# Reading a nanobody–peptidase interface, one mutation at a time

The starting design was a 116-residue nanobody set against a bacterial peptidase, where it covered a patch of helices and the loops beside them.

Target sequence: MIQSFQHKGLRLFFENEDTAKLPAAHTNRIRNILTRLEFAKSLEDIGTPGSRLHSLSGKLKGFYAVNVSGNWRIIFRFEHGNAYDVDYLDYH

Starting nanobody: QLQLVESGGGLVQAGGSLRLSCTASGSVVMMGWFRQGPGKEREFVAVINLISGATYYVDSVKGRFTISRDNAKNTLYLQMNSLKSEDTAVYYCAAKRPGELGYYYWGKGTRVTVSS

Here is the predicted structure of the unmutated complex.
């Protein structure tokens, strides 16, 4: 279950389907990823072919990332079926 | 206070069909179904976003189960076709209220038994 967001626009989209703070071209992909995060029991439930689920390092150590489009990622911490600090950012 | 009331469970032969219903007593933005089989942990089955109409299913039920709502938006259905013995479980209705993170309201469940 998603417990917290770092990205306010992502939170508004998740809670209310408010797309004002997100690129329109990404909203379907973002919805699918957030839905998987909400109902995932483990990381295997989040990773799909083409999602490129992987752990991050450096300043983002402890986060996982999944691909949205181009360099845009949804990142999150994940413990015992819960997702935390869910964020949407451009990352290389 | 949000209340969820499930109905439609029962005994059915493998290959058969059942339709589950859930009524919510308040405002909700997302509704879905979970199930708990004998000796298993509760698992996600299907969800509908009541604002967008978007649906999502666990892979094991895709093509067999359909989640839908009536025009009143407070009644949820799960049409279960081509039922298998592994679908035997207590089915729970779940809902999320507007603006609430990390929390679902739960019904008491309805039992589905699929015999071979």
């Amino acid at each position: 279950m998603i417990q917290s967001f770092q990205h306010k626009g992502l939170r508004l989209f998740f809670e209310n389907e408010d797309t004002a703070k997100l690129p329109a071209a990404h909203t379907n992909r973002i919805r699918n990823i957030l839905t998987r995060l909400e109902f995932a029991k483990s990381l295997e439930d989040i990773g799909t072919p083409g999602s490129r689920l992987h752990s991050l390092s450096g300043k983002l150590k402890g986060f996982y990332a999944v691909n949205v489009s181009g360099n845009w990622r949804i990142i999150f911490r994940f413990e015992h079926g819960n997702a935390y600090d869910v964020d949407y950012l451009d990352y290389h | 206070q949000l209340q969820l009331v499930e109905s439609g469970g029962g005994l059915v032969q493998a290959g058969g069909s059942l339709r589950l219903s859930c009524t919510a007593s308040g405002s909700v933005v997302m509704m879905g179904w979970f199930r708990q089989g004998p000796g298993k942990e509760r698992e996600f089955v299907a969800v509908i976003n009541l604002i967008s109409g978007a649906t999502y299913y666990v892979d094991s039920v895709k093509g067999r189960f359909t989640i839908s709502r009536d025009n009143a938006k407070n009644t949820l259905y799960l049409q279960m076709n081509s039922l298998k013995s592994e679908d035997t479980a207590v089915y729970y209705c779940a809902a999320k209220r507007p603006g609430e993170l990390g929390y679902y309201y739960w019904g008491k469940g309805t039992r589905v038994t699929v015999s071979s």

Residues are numbered sequentially along each chain, without an antibody numbering scheme. Every structure and every effect on binding here came from a prediction model, and none was measured.

The nanobody's Phe34, Phe44 and Val47 gathered around target Phe39, while its Tyr56 lay against target Thr35 and Arg36. In its second binding loop, Asn49, Ile51 and Ser52 met target Glu17. From its third loop, Lys96 and Tyr104 reached target Glu38, and Leu101 and Gly102 sat by the target's N-terminal stretch.

Each design was compared with the baseline, meaning the best design up to that point.

## Lys96Gln

Nanobody Lys96, which formed a salt bridge with target Glu38, was changed to glutamine. The modelled interaction got much weaker, and the nanobody could no longer be placed with confidence. Glutamine can hydrogen-bond but has no positive charge, so the lost charge pairing is the likely cause.

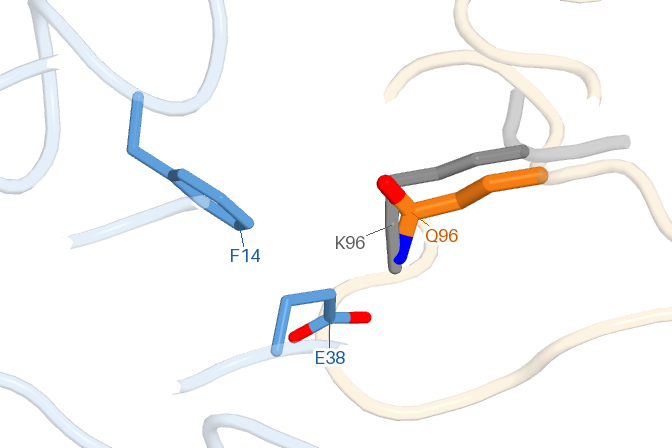
Lys96Gln near target Phe14 and Glu38, with the old side chain in gray, the new one in orange and target residues in blue. The close-ups each come from a single predicted structure, whose polar contacts are dashed; the discussion ignores those that don't recur across predictions.

## Met30Phe

Met30 only grazed target Phe39, and this design replaced it with phenylalanine. Predicted binding stayed about level, so the mutation was not kept. The ring settled against target Phe14, a reminder that a new hydrophobic contact need not bring a net gain.

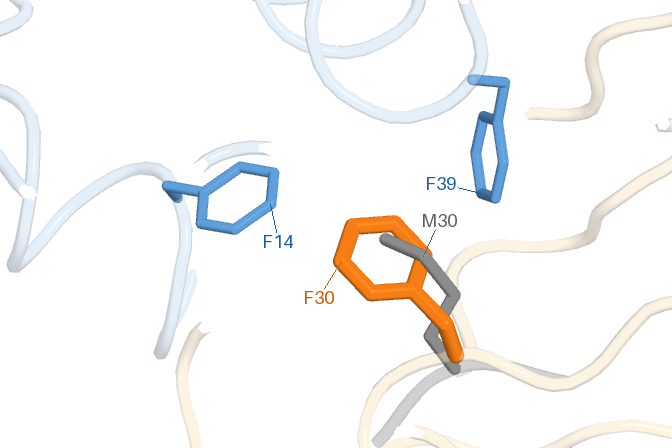
Met30Phe with target Phe14 and Phe39.

## Gly102Ile

Gly102, whose backbone hydrogen-bonded to the backbone of target Ile2, became isoleucine. In this background, the mutation was expected to hurt badly. No reliable pose emerged, leaving no contacts to explain the loss. A branched side chain restricts the backbone more than glycine does, which may have mattered for the loop as it sat in this particular design.

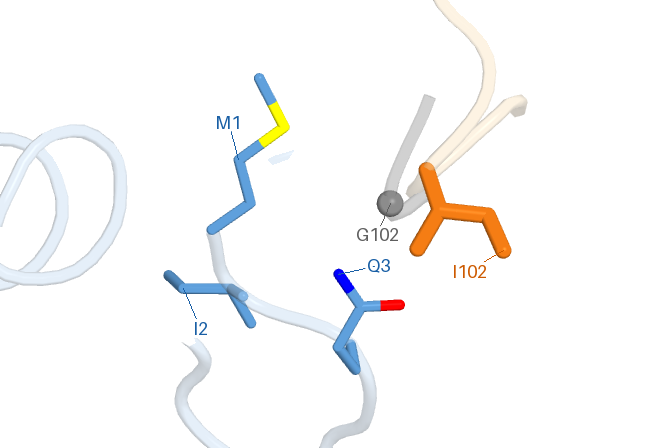
Gly102Ile beside target Met1, Ile2 and Gln3.

## Tyr104His

Tyr104 lay against target Met1, Glu38 and Phe39 and hydrogen-bonded to that glutamate. With histidine in its place, the modelled interaction became far weaker and the binding position uncertain. The smaller ring probably could not both cover this surface and reach the carboxylate.

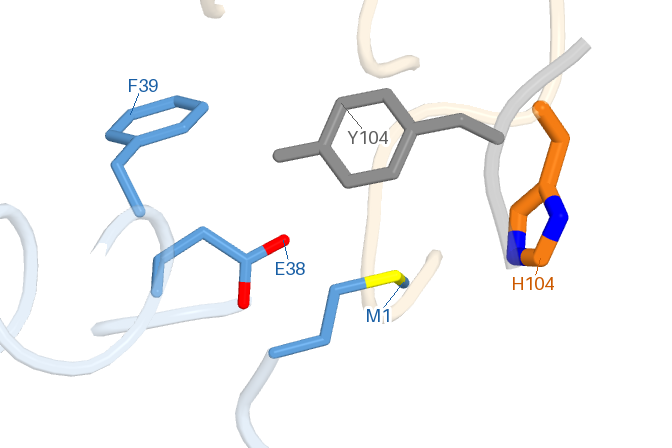
Tyr104His with target Met1, Glu38 and Phe39.

## Val47Leu

Val47, part of the cluster around target Phe39, was lengthened by one carbon to leucine. The computed interaction weakened sharply, with no dependable placement of the nanobody. Both residues are hydrophobic, which suggests that size and branching matter in this cluster.

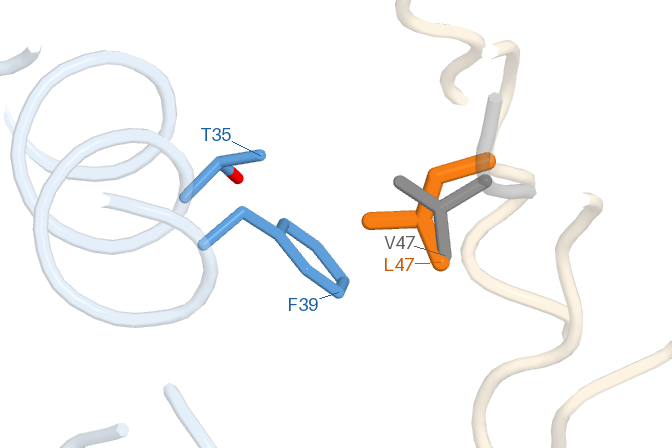
Val47Leu near target Thr35 and Phe39.

## Val47Met

The same valine against target Phe39 was next exchanged for methionine. This was expected to hurt, though less than leucine, and the pose was again uncertain. A flexible chain may adapt better to a tight space, but compact valine appeared to fit better than either replacement.

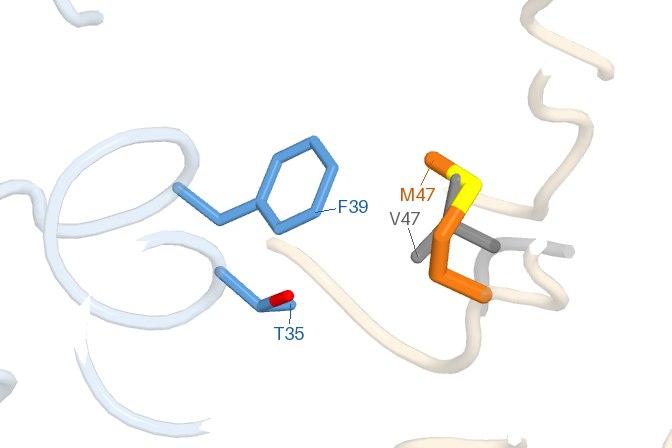
Val47Met near target Thr35 and Phe39.

## Tyr104Asp

Aspartate replaced Tyr104, the ring that spanned target Met1, Glu38 and Phe39. Predicted binding fell steeply, and no trustworthy arrangement of the complex came out. Aspartate offers no aromatic surface and would put a negative charge near target Glu38. Together with the histidine result, this suggests the site suits tyrosine's combination of a ring and a far-reaching hydroxyl.

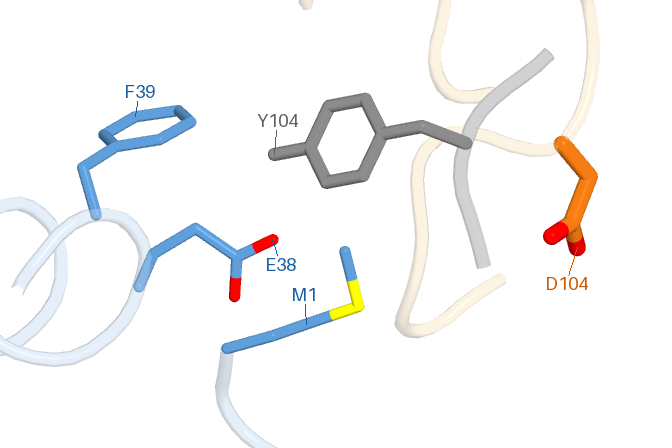
Tyr104Asp with target Met1, Glu38 and Phe39.

## Leu101Ala

Leu101, which rested on target Phe5 and Phe14, was shortened to alanine. The modelled interaction got weaker, so the starting design remained the baseline. The variant had no well-defined pose, plausibly because a lone methyl group cannot bridge two aromatic rings as leucine did.

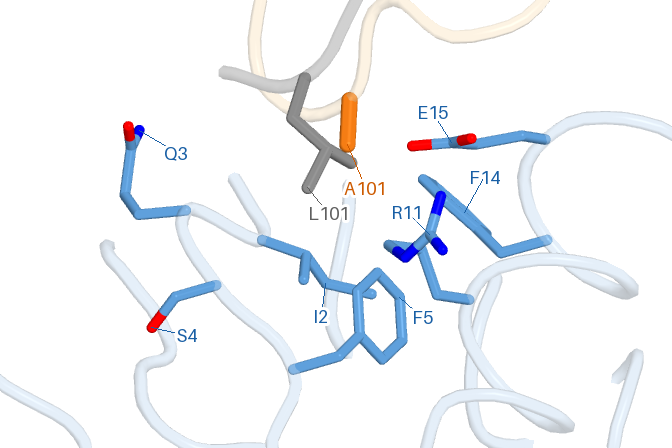
Leu101Ala among target residues including Phe5, Arg11, Phe14 and Glu15.

## Leu50Trp

Leu50 had no consistent contact with the target and was changed to tryptophan. The mutation was expected to help, and this design became the baseline. Trp50 found no steady partner either, so direct contacts do not explain the gain. It may have influenced the shape of the second loop, whose neighbouring residues met target Glu17.

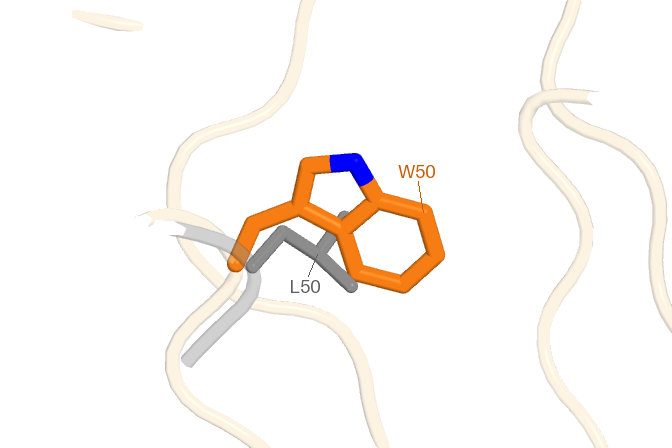
Leu50Trp, with no target residue near enough to be drawn.

## Ser52Asn

On the Leu50Trp baseline, Ser52 leaned against target Glu17. Swapping it for asparagine weakened the modelled interaction, and serine stayed. Asn52 kept the contact and added a hydrogen bond to target Glu17, while the backbone bond from Gly102 to target Ile2, absent in this baseline, returned. These added bonds leave the loss unexplained, although polar groups must give up water to pair, so a hydrogen bond is not automatically a benefit.

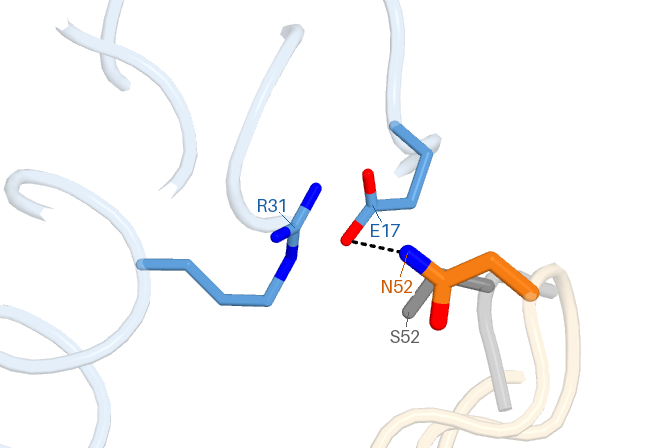
Ser52Asn with target Glu17 and Arg31.

## Tyr103Lys

Tyr103, which just brushed target Met1, became lysine. Little changed in predicted binding, and the baseline stood. Lysine made the same glancing contact, suggesting that this position lies at the edge of the interface, unlike its neighbour Tyr104.

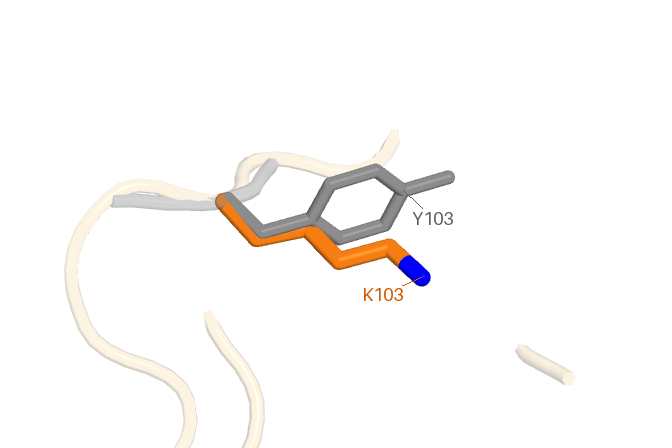
Tyr103Lys, with no target residue close enough to appear.

## Ile51His

Histidine was tried in place of Ile51, which touched target Asn16 and Glu17. The mutation was expected to be roughly neutral and was not carried forward.

His51 lay against target Glu17, and both it and Ser52 made backbone hydrogen bonds to that residue, though Ser52 lost its packing there. Nanobody Asn49 left target Glu17 for target Arg31, and Lys96 picked up target Phe14. The gains and losses seem to have cancelled out.

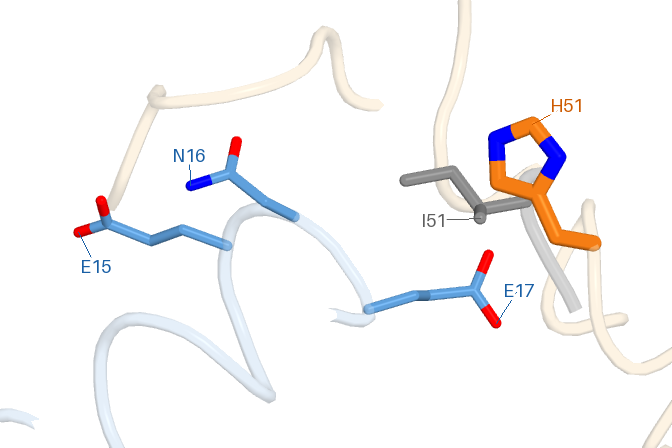
Ile51His beside target Glu15, Asn16 and Glu17.

## Tyr56His

In the baseline, Tyr56 covered target Thr35 and Arg36 and hydrogen-bonded to the arginine. Changing it to histidine left the modelled interaction about as strong, and tyrosine was retained. His56 touched both residues without the hydrogen bond, while Gly102 regained its backbone bond to target Ile2. Either ring packing was the main job here, or one bond made up for the other.

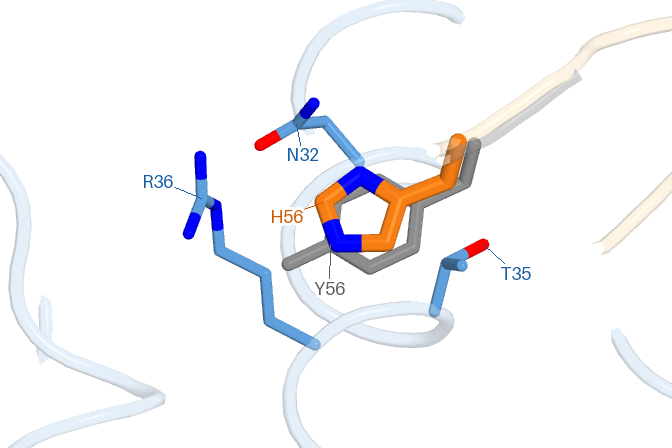
Tyr56His with target Asn32, Thr35 and Arg36.

## Tyr103His

This design put histidine at Tyr103, which made only faint contact with target Met1. It was expected neither to help nor to hurt, and was set aside. The contact stayed faint, as it had with lysine, so the target probably senses little of this side chain.

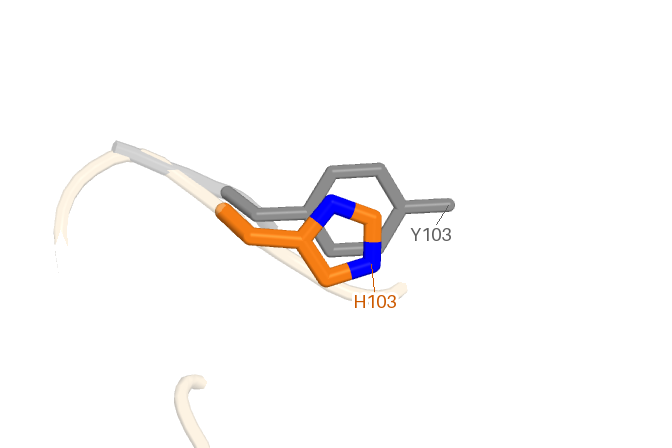
Tyr103His, with no target residue within drawing distance.

## Leu101Trp

Leu101, seated on target Phe5 and Phe14, was enlarged to tryptophan. The computed interaction got weaker, and leucine stayed. Trp101 spread over target Ile2, Gln3, Ser4, Phe5, Arg11 and Glu15 and hydrogen-bonded to that glutamate, but it lost target Phe14. Since alanine also fared worse, fitting against both phenylalanines may matter more than touching a wide area.

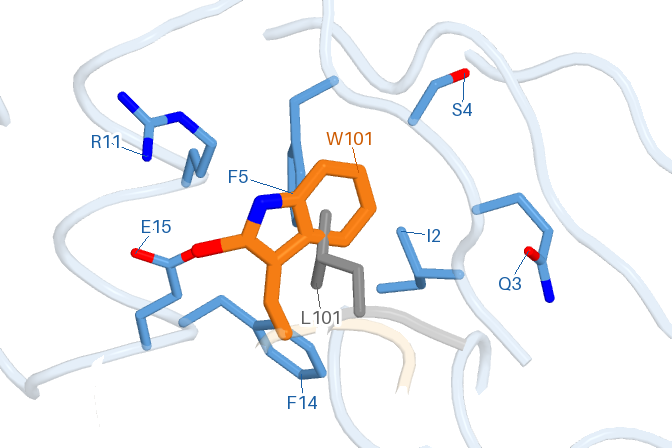
Leu101Trp among target Ile2, Gln3, Ser4, Phe5, Arg11, Phe14 and Glu15.

## Gly102Thr

In the Leu50Trp baseline, Gly102 only skimmed target Met1, Ile2 and Gln3. Replacing it with threonine made the modelled interaction much stronger, and Leu50Trp + Gly102Thr became the baseline.

Thr102 nestled against target Met1 and Gln3, plausibly giving a loosely engaged part of the loop a firmer seat. The second loop's contacts shifted too: Asn49 and Ser52 met target Arg31, with Ser52 hydrogen-bonding to it. Meanwhile Ile51 let go of target Asn16, Ser52 left target Glu17, and Tyr56 lost its bond to target Arg36. The gain may therefore reflect a wider adjustment as well as local packing.

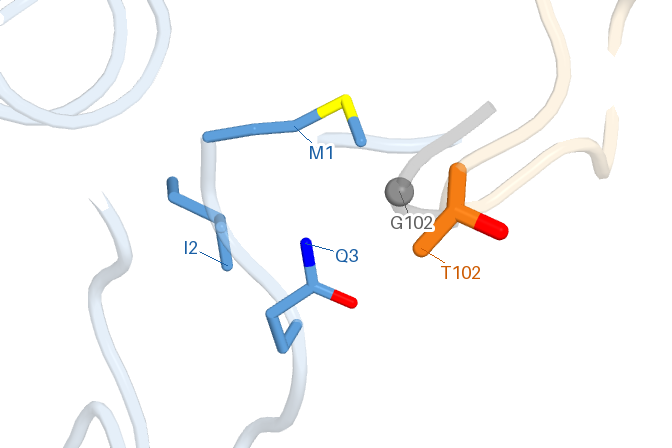
Gly102Thr beside target Met1, Ile2 and Gln3.

## Pro98Val

Pro98, in light contact with target Glu15 and Asn16, was changed to valine. The mutation was expected to hurt and was dropped. Val98 did settle against target Asn16, so the contacts offer no clear cause. Proline's rigid ring may have been helping to hold the third loop in shape.

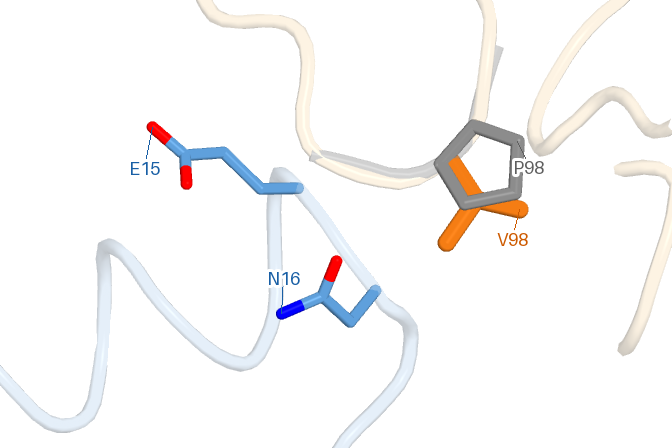
Pro98Val near target Glu15 and Asn16.

## Asn49Trp

Asn49 hydrogen-bonded to target Glu17 and lay against target Arg31. With tryptophan there, the modelled interaction grew stronger, and the mutation joined the baseline.

Trp49 contacted target Phe14, Glu17 and Arg31 and hydrogen-bonded to target Thr35. Target Glu17 also gained packing from nanobody Val29 and backbone hydrogen bonds with Trp50 and Ile51, although Ser52 no longer packed against target Arg31. The indole likely suits this mixed patch because it combines a broad nonpolar face with a hydrogen-bond donor.

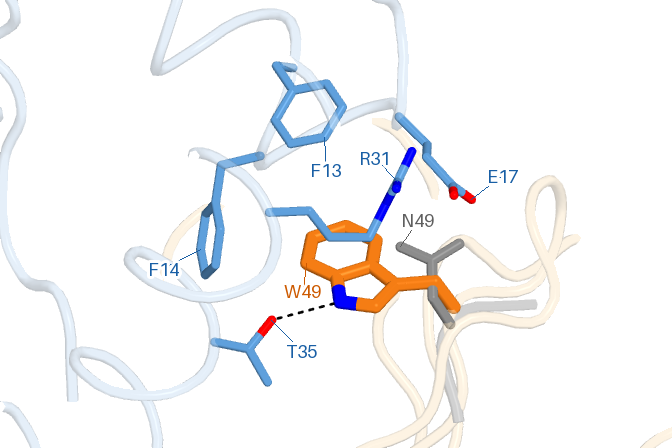
Asn49Trp with target Phe13, Phe14, Glu17, Arg31 and Thr35.

## Thr102Ile

Thr102, resting on target Met1 and Gln3, became isoleucine. Predicted binding was essentially unchanged, so threonine stayed. Ile102 kept only the contact with target Met1, suggesting that threonine's hydroxyl was dispensable.

Isoleucine here had been expected to hurt badly in the starting design. Its tolerance alongside Trp49 and Trp50 implies that the position's preferences depend on the rest of the nanobody.

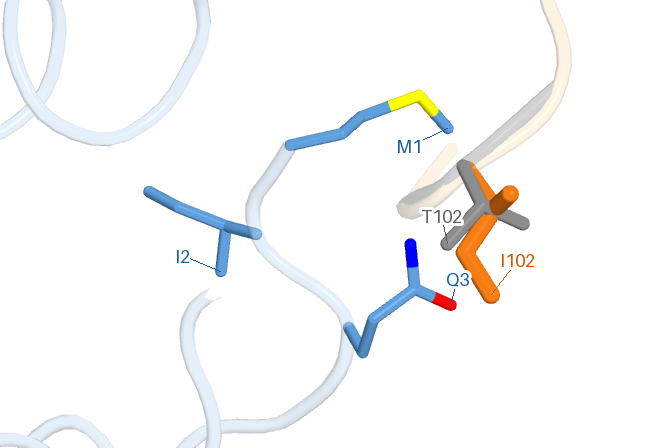
Thr102Ile beside target Met1, Ile2 and Gln3.

## Asn49Trp + Leu50Trp + Gly102Thr

The best design of the series carried Asn49Trp + Leu50Trp + Gly102Thr. Its interface was predicted with confidence, and its modelled interaction was much stronger than that of the starting design.

Final nanobody: QLQLVESGGGLVQAGGSLRLSCTASGSVVMMGWFRQGPGKEREFVAVIWWISGATYYVDSVKGRFTISRDNAKNTLYLQMNSLKSEDTAVYYCAAKRPGELTYYYWGKGTRVTVSS

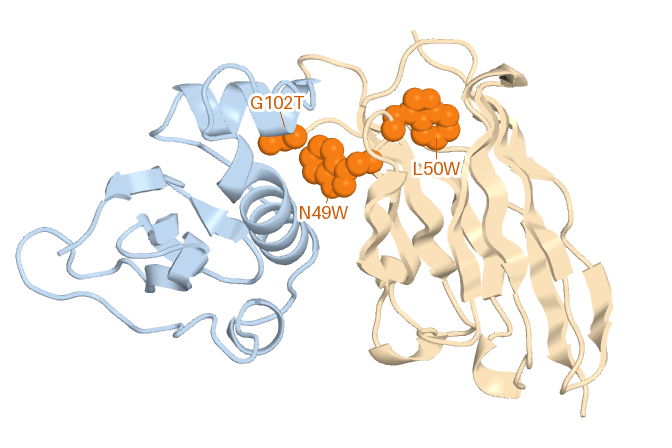
The whole final complex, with the target in pale blue, the nanobody in pale orange and the side chains of Asn49Trp + Leu50Trp + Gly102Thr as orange spheres.

## What this target wants from a binder

The predictions favor a snug hydrophobic cluster around target Phe39, built from nanobody Met30, Phe34, Phe44, Tyr56 and a compact Val47. They favor tyrosine at nanobody position 104 for packing and hydrogen bonding at target Glu38, and a mid-sized leucine at 101 against target Phe5 and Phe14. Lys96 also looks worth keeping, though it paired with target Glu38 at the start and lay against target Phe14 in the final design.

In the second loop, the predictions favor tryptophan at 49 and 50, with backbone hydrogen bonds to target Glu17 and a small Ser52 bonding to target Glu17 and Arg31. With those tryptophans present, either threonine or isoleucine at 102 can rest on target Met1. Nanobody positions 30, 51, 56 and 103 tolerated the replacements tried.

The changes predicted to hurt, and so best avoided, are longer side chains at 47 or 52, loss of the charge at 96, valine for the proline at 98, a much smaller or larger residue at 101, and a shorter polar or acidic one at 104.